# Supplementary Note: Side-Chain Changes in a Minibinder to L-Ectoine Synthase

The target is L-ectoine synthase from Mycobacteriales; the sequence shown may be one domain of it.

Target sequence: MIVRTTAEITGTDREVADPKGNWVSKRIVLGGDMVGFSFHETTIKAGSINEFHYANHVEAVWLIEGSGTLLDRETGKTYPLGPGSMYLLNGNERHTVSVDEQMRMLCVFNPPVVGTEVHDENGVYPLVEVPAPAPEGELAGRQRA

Starting binder sequence: MTEEDKAEIARLKELKDEALSNGDDELAFEAYKAFLKVIEEGKLSPRERVKYNNAFYSPKRRR

Predicted structure:
Amino acid sequence: MIVRTTAEITGTDREVADPKGNWVSKRIVLGGDMVGFSFHETTIKAGSINEFHYANHVEAVWLIEGSGTLLDRETGKTYPLGPGSMYLLNGNERHTVSVDEQMRMLCVFNPPVVGTEVHDENGVYPLVEVPAPAPEGELAGRQRA
Amino acid sequence: MTEEDKAEIARLKELKDEALSNGDDELAFEAYKAFLKVIEEGKLSPRERVKYNNAFYSPKRRR
């Protein structure tokens, strides 16, 4: 049995922030937990417009709080989002989340995010991007310890 | 997905299962990361990746 709280993962390497400052992902379950999926709580700032694309994962999202609009960039179709909305990205769909009221959502990934992937600098999205194993200090923001 | 890829996946699943039975969680995770690399490079559909990933966790030796 594993128990984690958002309080205990805040400020650790399980908390990943958008380089643009629009969202924070708290990774409650990761690939290293060896259960075959990852499970995240993501908060997205009100007024932000966020383009996402998960090329290597199926993602299901459950919105707990907030409101906005989901754009399927493959079809151009839009969907209103509010508390209790679910969307499933089972086709690697490029999509945009436009946030009216700050969103808090739960996200499930299969295969999981492992948090140690090394991508080229354009591995699709910052969400799955290089966690910082302590580079040489030239990269701004690495000294938050 | 080649026959070589499928054979490697089977080997990695056995390695992961053996590592877990020995309490070697680090080796089990390394085997799993290697498996994820095989399916990433295999150019699978999202649905196929889910199927291979789920099968990797299918217990055979746990019982």

Every structure and every statement about binding in this note is computed from predicted models; nothing here has been measured in a laboratory.

## Helix 2 against Gly31–Met34, and helix 3 against Val58

The first round makes two changes to the starting design, K13Y/F29E, one on helix 1 and one on helix 2. Predicted affinity is lower, so the starting design remains the current lead. In that design, the binder's Lys13 has no steady contact with the target, while its Phe29 lies against target residues Gly31, Gly32, Met34 and Val114. With both changes in place, the model does not settle on a reliable placement, so the new contacts of Tyr13 and Glu29 cannot be read. One plausible factor is that Glu29 puts a negative charge where an aromatic ring had met a largely nonpolar surface, but the round does not separate the two changes.

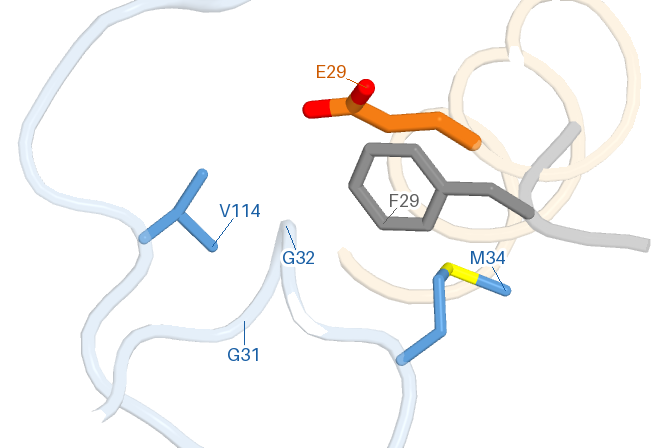
Close-up of F29E, with the old side chain in gray, the new one in orange and target residues Gly31, Gly32, Met34 and Val114 in blue. Only one of the repeated predictions is pictured each time, with dashes for its possible hydrogen bonds; the text follows the consensus of the predictions, so the two can differ.

The next round makes a single change, V50Y, on helix 3 of the binder. Predicted affinity is lower, and the starting design stays in the lead. Val50 is a small, nonpolar residue that rests on the target's Val58 and Asn110, both on strands. With tyrosine there, the predicted placement is no longer dependable. Tyrosine is much larger than valine, so crowding is a reasonable inference, though the model gives no trustworthy contacts to confirm it.

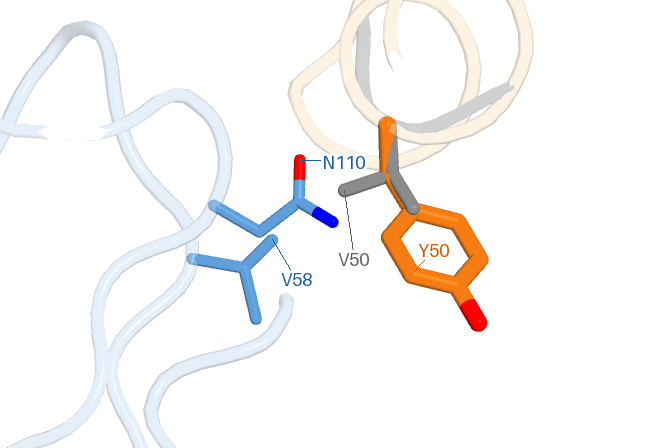
Close-up of V50Y, laid onto the earlier design's pose, beside target residues Val58 and Asn110.

The same position is changed again in the following round, this time as V50H. Predicted affinity is far lower, and the current lead is still the starting design. The contacts at stake are the same: Val50 against the target's Val58 and Asn110. Histidine also leaves the model without a firm pose. It is both larger and more polar than valine, and either property could make it a poor neighbor for Val58. Together, the two rounds suggest that this spot does not readily take a ring.

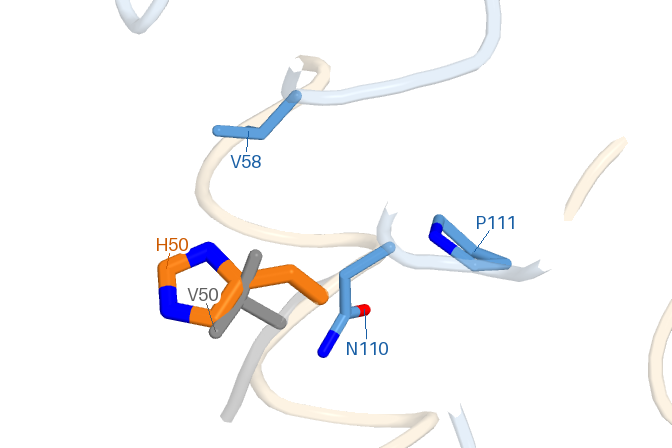
Close-up of V50H, with target residues Val58, Asn110 and Pro111.

## Helix 2 against Val114, Pro112 and Asn56, and the end of helix 3

This round pairs a change on helix 2 with one near the end of helix 3: K33L/Y57L. Predicted affinity is higher, and the double variant becomes the current lead. Lys33 had no steady partner on the target, whereas Leu33 now lies against the target's Val114. Tyr57 had touched Met34, Val35 and Gly36; Leu57 keeps the first two and gives up Gly36. The binder also shifts in its predicted pose, and its Phe29 loses contact with Val114. Exchanging a charged side chain for a nonpolar one beside Val114 is a likely contributor, but the round cannot divide the gain between positions 33 and 57.

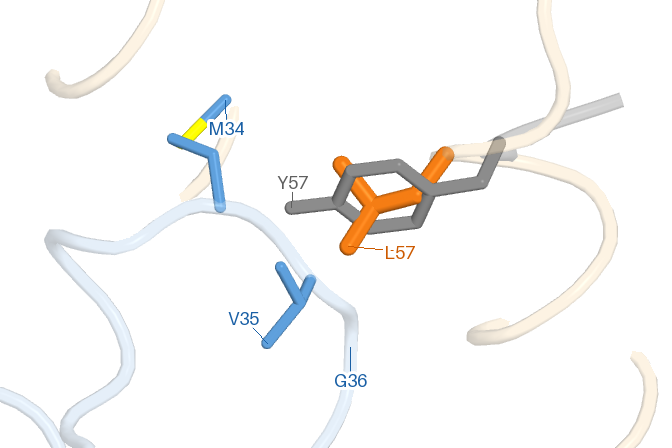
Close-up of Y57L, with the old binder laid onto the new pose, near target residues Met34, Val35 and Gly36.

Two more helix 2 positions change together in the next round, Y32W/K37L. Predicted affinity is far lower, and the lead is unchanged. In the lead, the binder's Tyr32 sits against the target's Met34 and Pro112, while Lys37 has no lasting contact. The model offers no reliable pose for the double variant, so it does not show where Trp32 or Leu37 would go. Tryptophan is bulkier than tyrosine and may not fit the same space, but Leu37 could equally be involved.

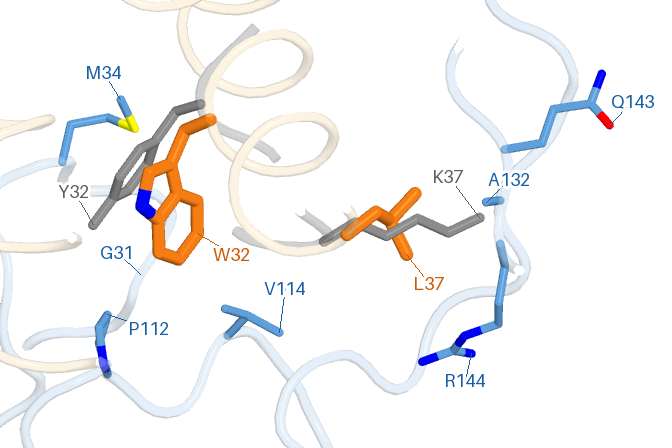
Close-up of Y32W/K37L, with target residues including Gly31, Met34, Pro112 and Val114.

Next comes E8R/E40P, with one change on helix 1 and one on helix 2. Predicted affinity is lower, so the K33L/Y57L design is kept. Position 8 has no steady target contact with either glutamate or arginine. Position 40 does change its role: Glu40 touches the target's Asn56 and Val130, and Pro40 reaches neither. The pose shifts as well. The binder's Glu41 picks up a contact with the target's Ala55, while the side chain of Arg49 loses its hydrogen bond to the backbone of that same residue. The shorter side chain of proline probably explains the empty space at position 40, though the paired change leaves the cause of the overall drop open.

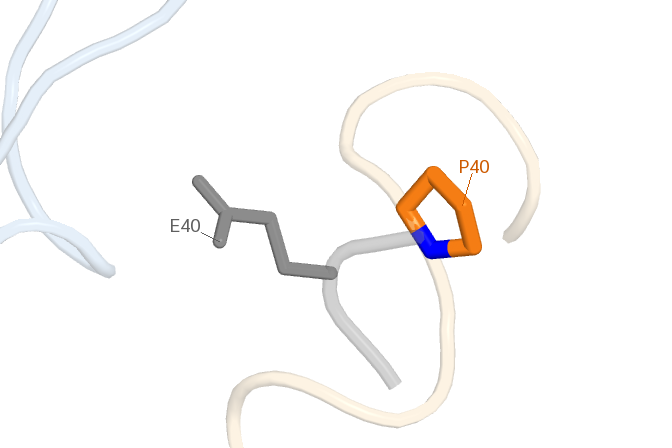
Close-up of E40P, with the old binder laid onto the new pose; no target residue lies close enough to be drawn.

A lone change follows on helix 2, L36W. Predicted affinity is far lower, and the current lead holds. Leu36 makes only light contact with the target's Pro111 and Val114, so its small footprint might suggest a tolerant position. Yet with tryptophan the model loses any dependable placement. The likely reason is size: a side chain that only grazes the target may still have little room to grow.

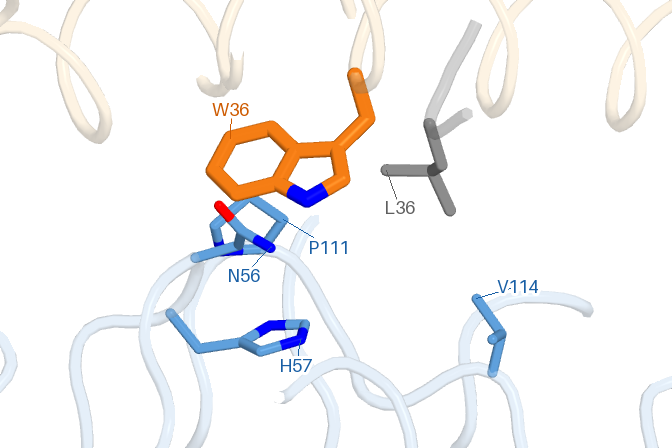
Close-up of L36W, with target residues Asn56, His57, Pro111 and Val114.

Position 32 is then changed by itself, as Y32E. Predicted affinity is far lower, and the lead does not move. The residue being replaced, Tyr32, lies against the target's Met34 and Pro112. Glutamate leaves no trustworthy pose to inspect. Here the loss belongs to position 32 alone, and a negative charge in place of an aromatic ring beside two nonpolar residues is a sensible explanation.

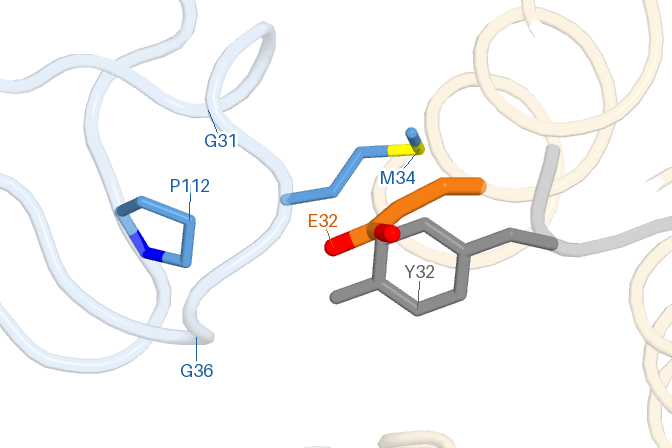
Close-up of Y32E, with target residues Gly31, Met34, Gly36 and Pro112.

## The helix 1 edge, and helix 3 against Met34–Gly36

On helix 1, the next round tests L15I. Predicted affinity is essentially unchanged, and the current lead is retained. Leu15 only brushes the target's Leu139, and Ile15 makes no steady contact at all. The two side chains are similar in size and equally nonpolar, and the contact that disappears was slight to begin with, which fits the flat result.

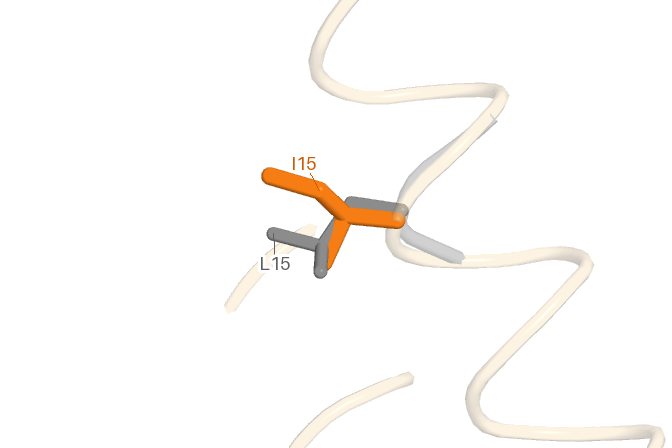
Close-up of L15I, with the old binder laid onto the new pose; no target residue lies close enough to be drawn.

Helix 3 is revisited with L57Y, which restores the starting residue while Leu33 stays in place. Predicted affinity is lower, so Leu57 remains in the lead. The contact list alone would not foretell this: Tyr57 touches the target's Met34, Val35 and Gly36, one residue more than Leu57 does. The pose also shifts. The round shows that, beside Leu33, leucine is predicted to serve better than tyrosine at position 57. The contacts do not explain why.

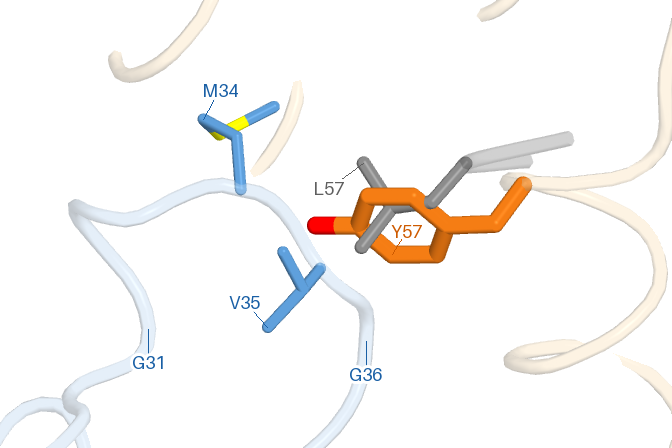
Close-up of L57Y, with target residues Gly31, Met34, Val35 and Gly36.

The following round joins helix 2 and helix 3 changes, F29T/N53S. Predicted affinity is far lower, and the lead stays as it is. Phe29 had covered the target's Gly31, Gly32 and Met34; Thr29 keeps only Gly32. Asn53 had made side-chain hydrogen bonds to the backbone of Gly36 and to Asn110, along with contact to Pro111. Ser53 retains Asn110 and Pro111 but loses the bond to Gly36. As the pose shifts, the binder's Leu36 gains Pro112 and Ile39 gains Pro111, while Pro46 loses Gly91 and Arg49 loses its bond to the backbone of Ala55. Both new side chains are smaller than the ones they replace, which may account for the lost reach, but their shares of the drop cannot be told apart.

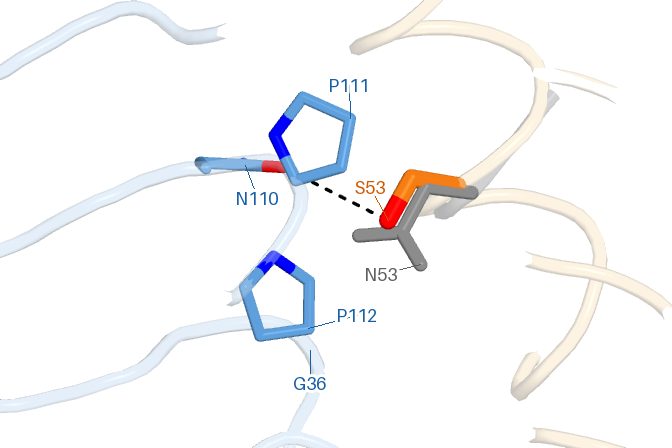
Close-up of N53S, with the old binder laid onto the new pose, near target residues Gly36, Asn110, Pro111 and Pro112.

Position 15 returns as L15S. Predicted affinity is about the same, and the lead is kept. The light touch of Leu15 on the target's Leu139 vanishes, and the pose shifts somewhat. Serine is smaller and more polar than leucine, so the level result suggests that this contact at the edge contributes little to the prediction.

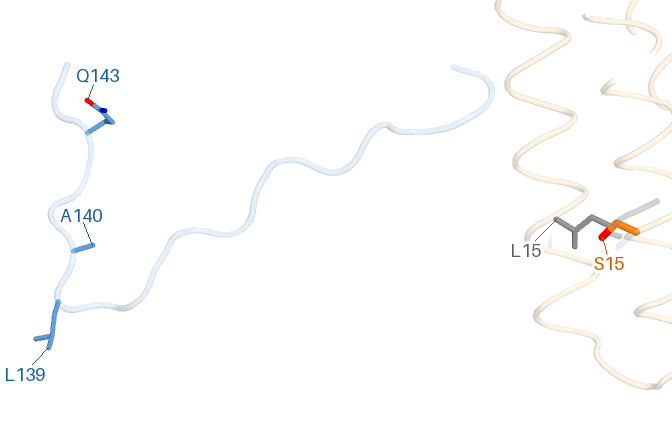
Close-up of L15S, with target residues Leu139, Ala140 and Gln143.

The next round combines E40M/L57I, on helices 2 and 3. Predicted affinity is higher, and this pair becomes the current lead. Glu40 had touched the target's Asn56 and Val130; Met40 keeps Asn56 and exchanges Val130 for Pro111. At position 57, isoleucine holds on to Met34 and Val35 and adds Gly36. An uncharged, nonpolar side chain beside Pro111 is a plausible source of benefit, but the two changes arrive together and neither can claim the improvement.

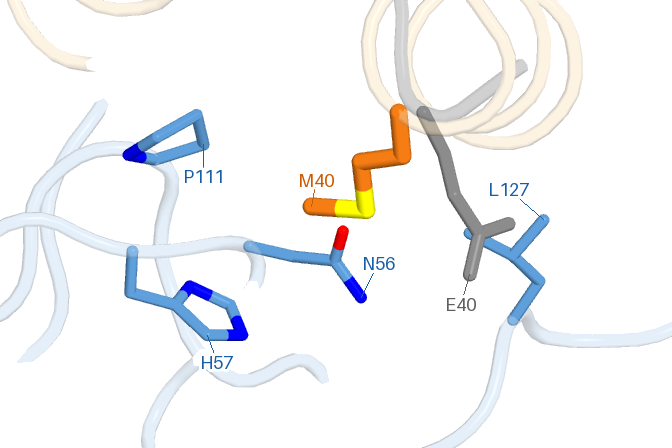
Close-up of E40M, with the old binder laid onto the new pose, near target residues Asn56, His57, Pro111 and Leu127.

## Helix 3 against Val58, Asn56 and Pro111, with returns to helices 1 and 2

This round makes the changes L15S/V50I. Predicted affinity is about the same, and the lead does not change. Ser15 gives up the contact that Leu15 makes with the target's Leu139. Ile50 touches Val58 and Asn110, exactly as Val50 does. Isoleucine is only a little larger than valine and just as nonpolar, so it may simply fill the same role, although a small effect at one position could hide an opposite one at the other.

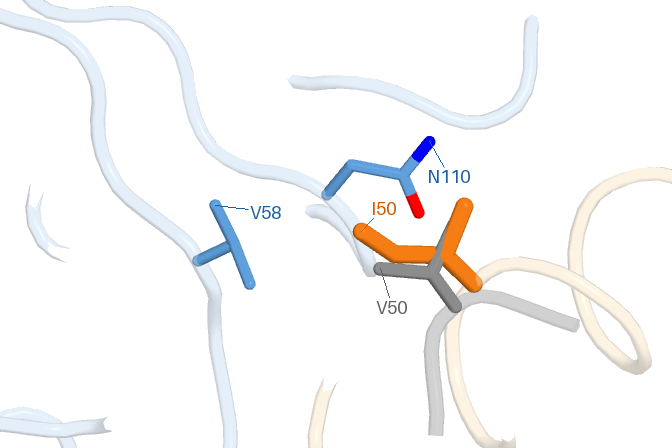
Close-up of V50I, with target residues Val58 and Asn110.

A single helix 3 change comes next, R49M. Predicted affinity is higher, and the variant becomes the current lead. The side chain of Arg49 had a hydrogen bond to the backbone of the target's Ala55 and contact with Pro111. Met49 gives up the hydrogen bond, keeps Pro111 and adds Asn56. Since nothing else changes, the gain belongs to this position. An uncharged, nonpolar side chain may simply suit Pro111 better, enough to outweigh the lost bond in the prediction.

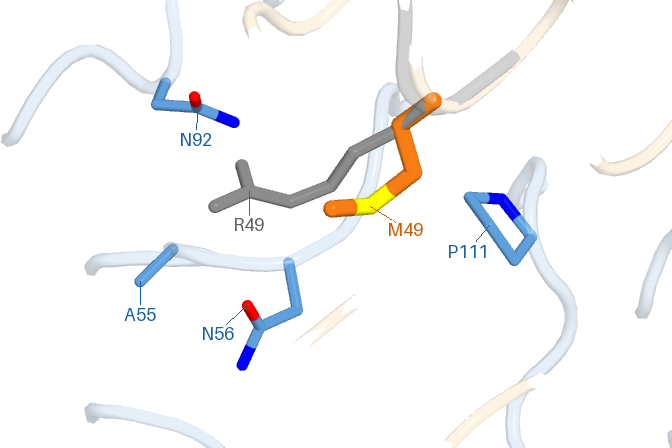
Close-up of R49M, with target residues Ala55, Asn56, Asn92 and Pro111.

The next round takes L33N/M49Q, replacing two nonpolar residues with polar ones. Predicted affinity is lower, and the R49M design keeps the lead. Leu33 rests on the target's Val114 and Pro131, whereas Asn33 reaches only Val130. Gln49 touches Asn56 and Pro111, just as Met49 does. Elsewhere, the binder's Tyr32 gains Gly31 and its Leu36 loses Pro111. Greater polarity against a nonpolar patch is the likeliest reason, and the visible loss is larger at position 33, but the effects are not isolated.

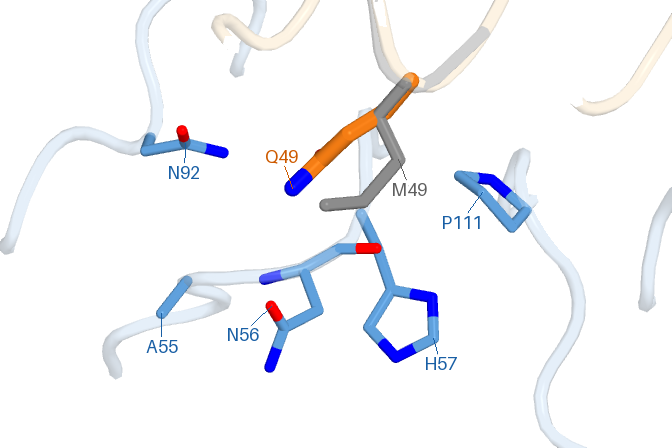
Close-up of M49Q, with target residues Ala55, Asn56, His57, Asn92 and Pro111.

Helices 2 and 3 then change together in Y32L/I57D. Predicted affinity is lower, and the lead stands. Leu32 keeps the target's Met34 and gains Gly31 but loses Pro112. Asp57 keeps Val35 and Gly36, with a side-chain hydrogen bond to the backbone of Gly36, yet no longer touches Met34. The pose shifts, Phe29 loses Gly31 and Met34, and Leu33 loses Pro131. A charged aspartate is an unlikely partner for Met34, which may be part of the story; the share due to Leu32 is unknown.

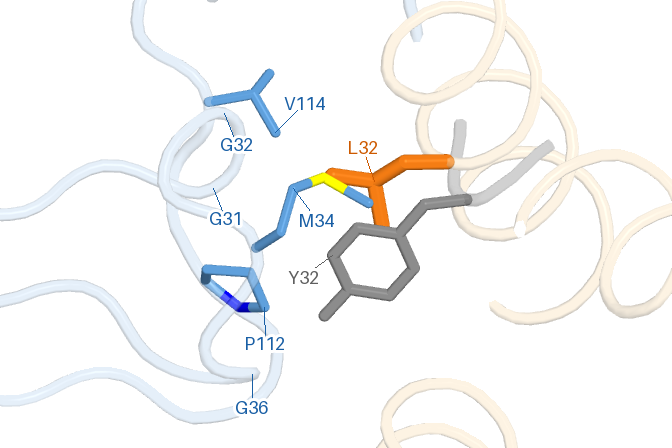
Close-up of Y32L, with target residues including Gly31, Met34, Pro112 and Val114.

Two neighboring parts of helix 2 change in F29Y/L33M. Predicted affinity is lower, and the same lead remains. Tyr29 still covers the target's Gly31, Gly32 and Met34, and its side chain forms a hydrogen bond to the backbone of Val114 in place of the earlier packing there. Met33, by contrast, has no steady contact, where Leu33 had met Val114 and Pro131. Both residues at position 33 are nonpolar, so polarity does not explain that loss, and the round does not show which change matters more.

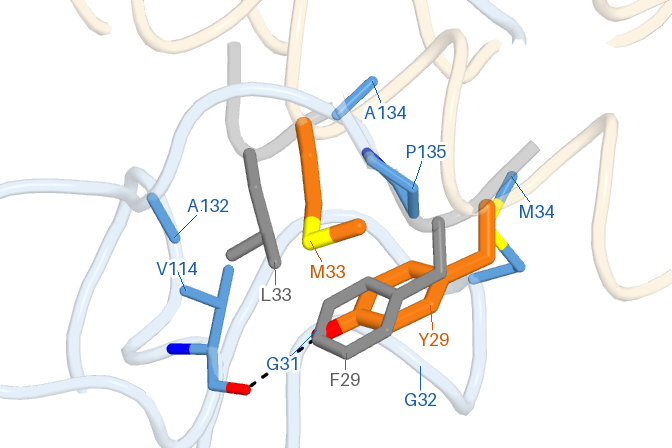
Close-up of F29Y/L33M, with target residues including Gly31, Met34, Val114 and Pro135.

Helix 1 changes at two places in L15I/E18G. Predicted affinity is about the same, and the lead is not replaced. Ile15 loses the contact of Leu15 with the target's Leu139, and position 18 has no steady contact before or after. Leu33 also loses Pro131. The even outcome agrees with the earlier rounds at position 15: this edge of the interface seems to carry little weight.

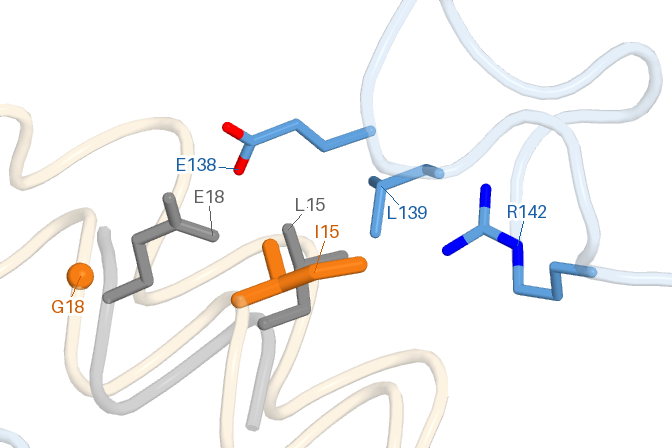
Close-up of L15I/E18G, with target residues Glu138, Leu139 and Arg142.

## The complete interface

The best design overall is the one reached with R49M. It differs from the starting sequence by K33L/E40M/R49M/Y57I, and its predicted affinity is far higher than that of the start.

Final binder sequence: MTEEDKAEIARLKELKDEALSNGDDELAFEAYLAFLKVIMEGKLSPREMVKYNNAFISPKRRR

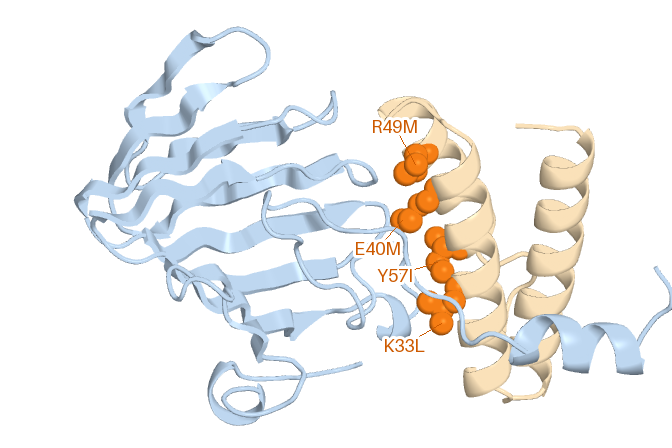
The whole final complex, with the target in pale blue, the binder in pale orange and the side chains that differ from the start shown as orange spheres.

## What this target wants from a binder

The predictions favor a mostly nonpolar face on helices 2 and 3, supported by a few well-placed polar side chains. On helix 2, position 29 calls for a large aromatic residue over the target's Gly31, Gly32 and Met34. Phenylalanine is the best seen, though each alternative was tried alongside another change. Position 32 favors tyrosine against Met34 and Pro112, and glutamate there is clearly unfavorable. Position 33 appears to want leucine near Val114 and Pro131; the support is consistent but always comes from paired changes. Leucine at position 36 should not be enlarged to tryptophan.

Around the target's Asn56 and Pro111, methionine suits positions 40 and 49. The case is firm for replacing arginine at 49, and more tentative at 40. On helix 3, position 50 wants a compact, nonpolar side chain against Val58: valine works, isoleucine appears comparable, and tyrosine and histidine do not. Position 57 favors a branched nonpolar residue against Met34 and Val35, with leucine better than tyrosine and isoleucine present in the best design.

Asn53 and Asn54 supply hydrogen bonds to the target's Asn110, and Asn53 adds one to the backbone of Gly36. Keeping them is prudent, although Asn54 is never varied and Asn53 is tested only in a pair. Position 15, near Leu139, is tolerant and could be chosen for other reasons. One blemish remains in the final model: the binder's Glu30 lies close to the target's Glu138, a pairing of like charges that no round addresses. What to avoid, above all, is charge at positions 32 and 57 and oversized rings at positions 36 and 50, with the warning about position 57 resting on a paired change.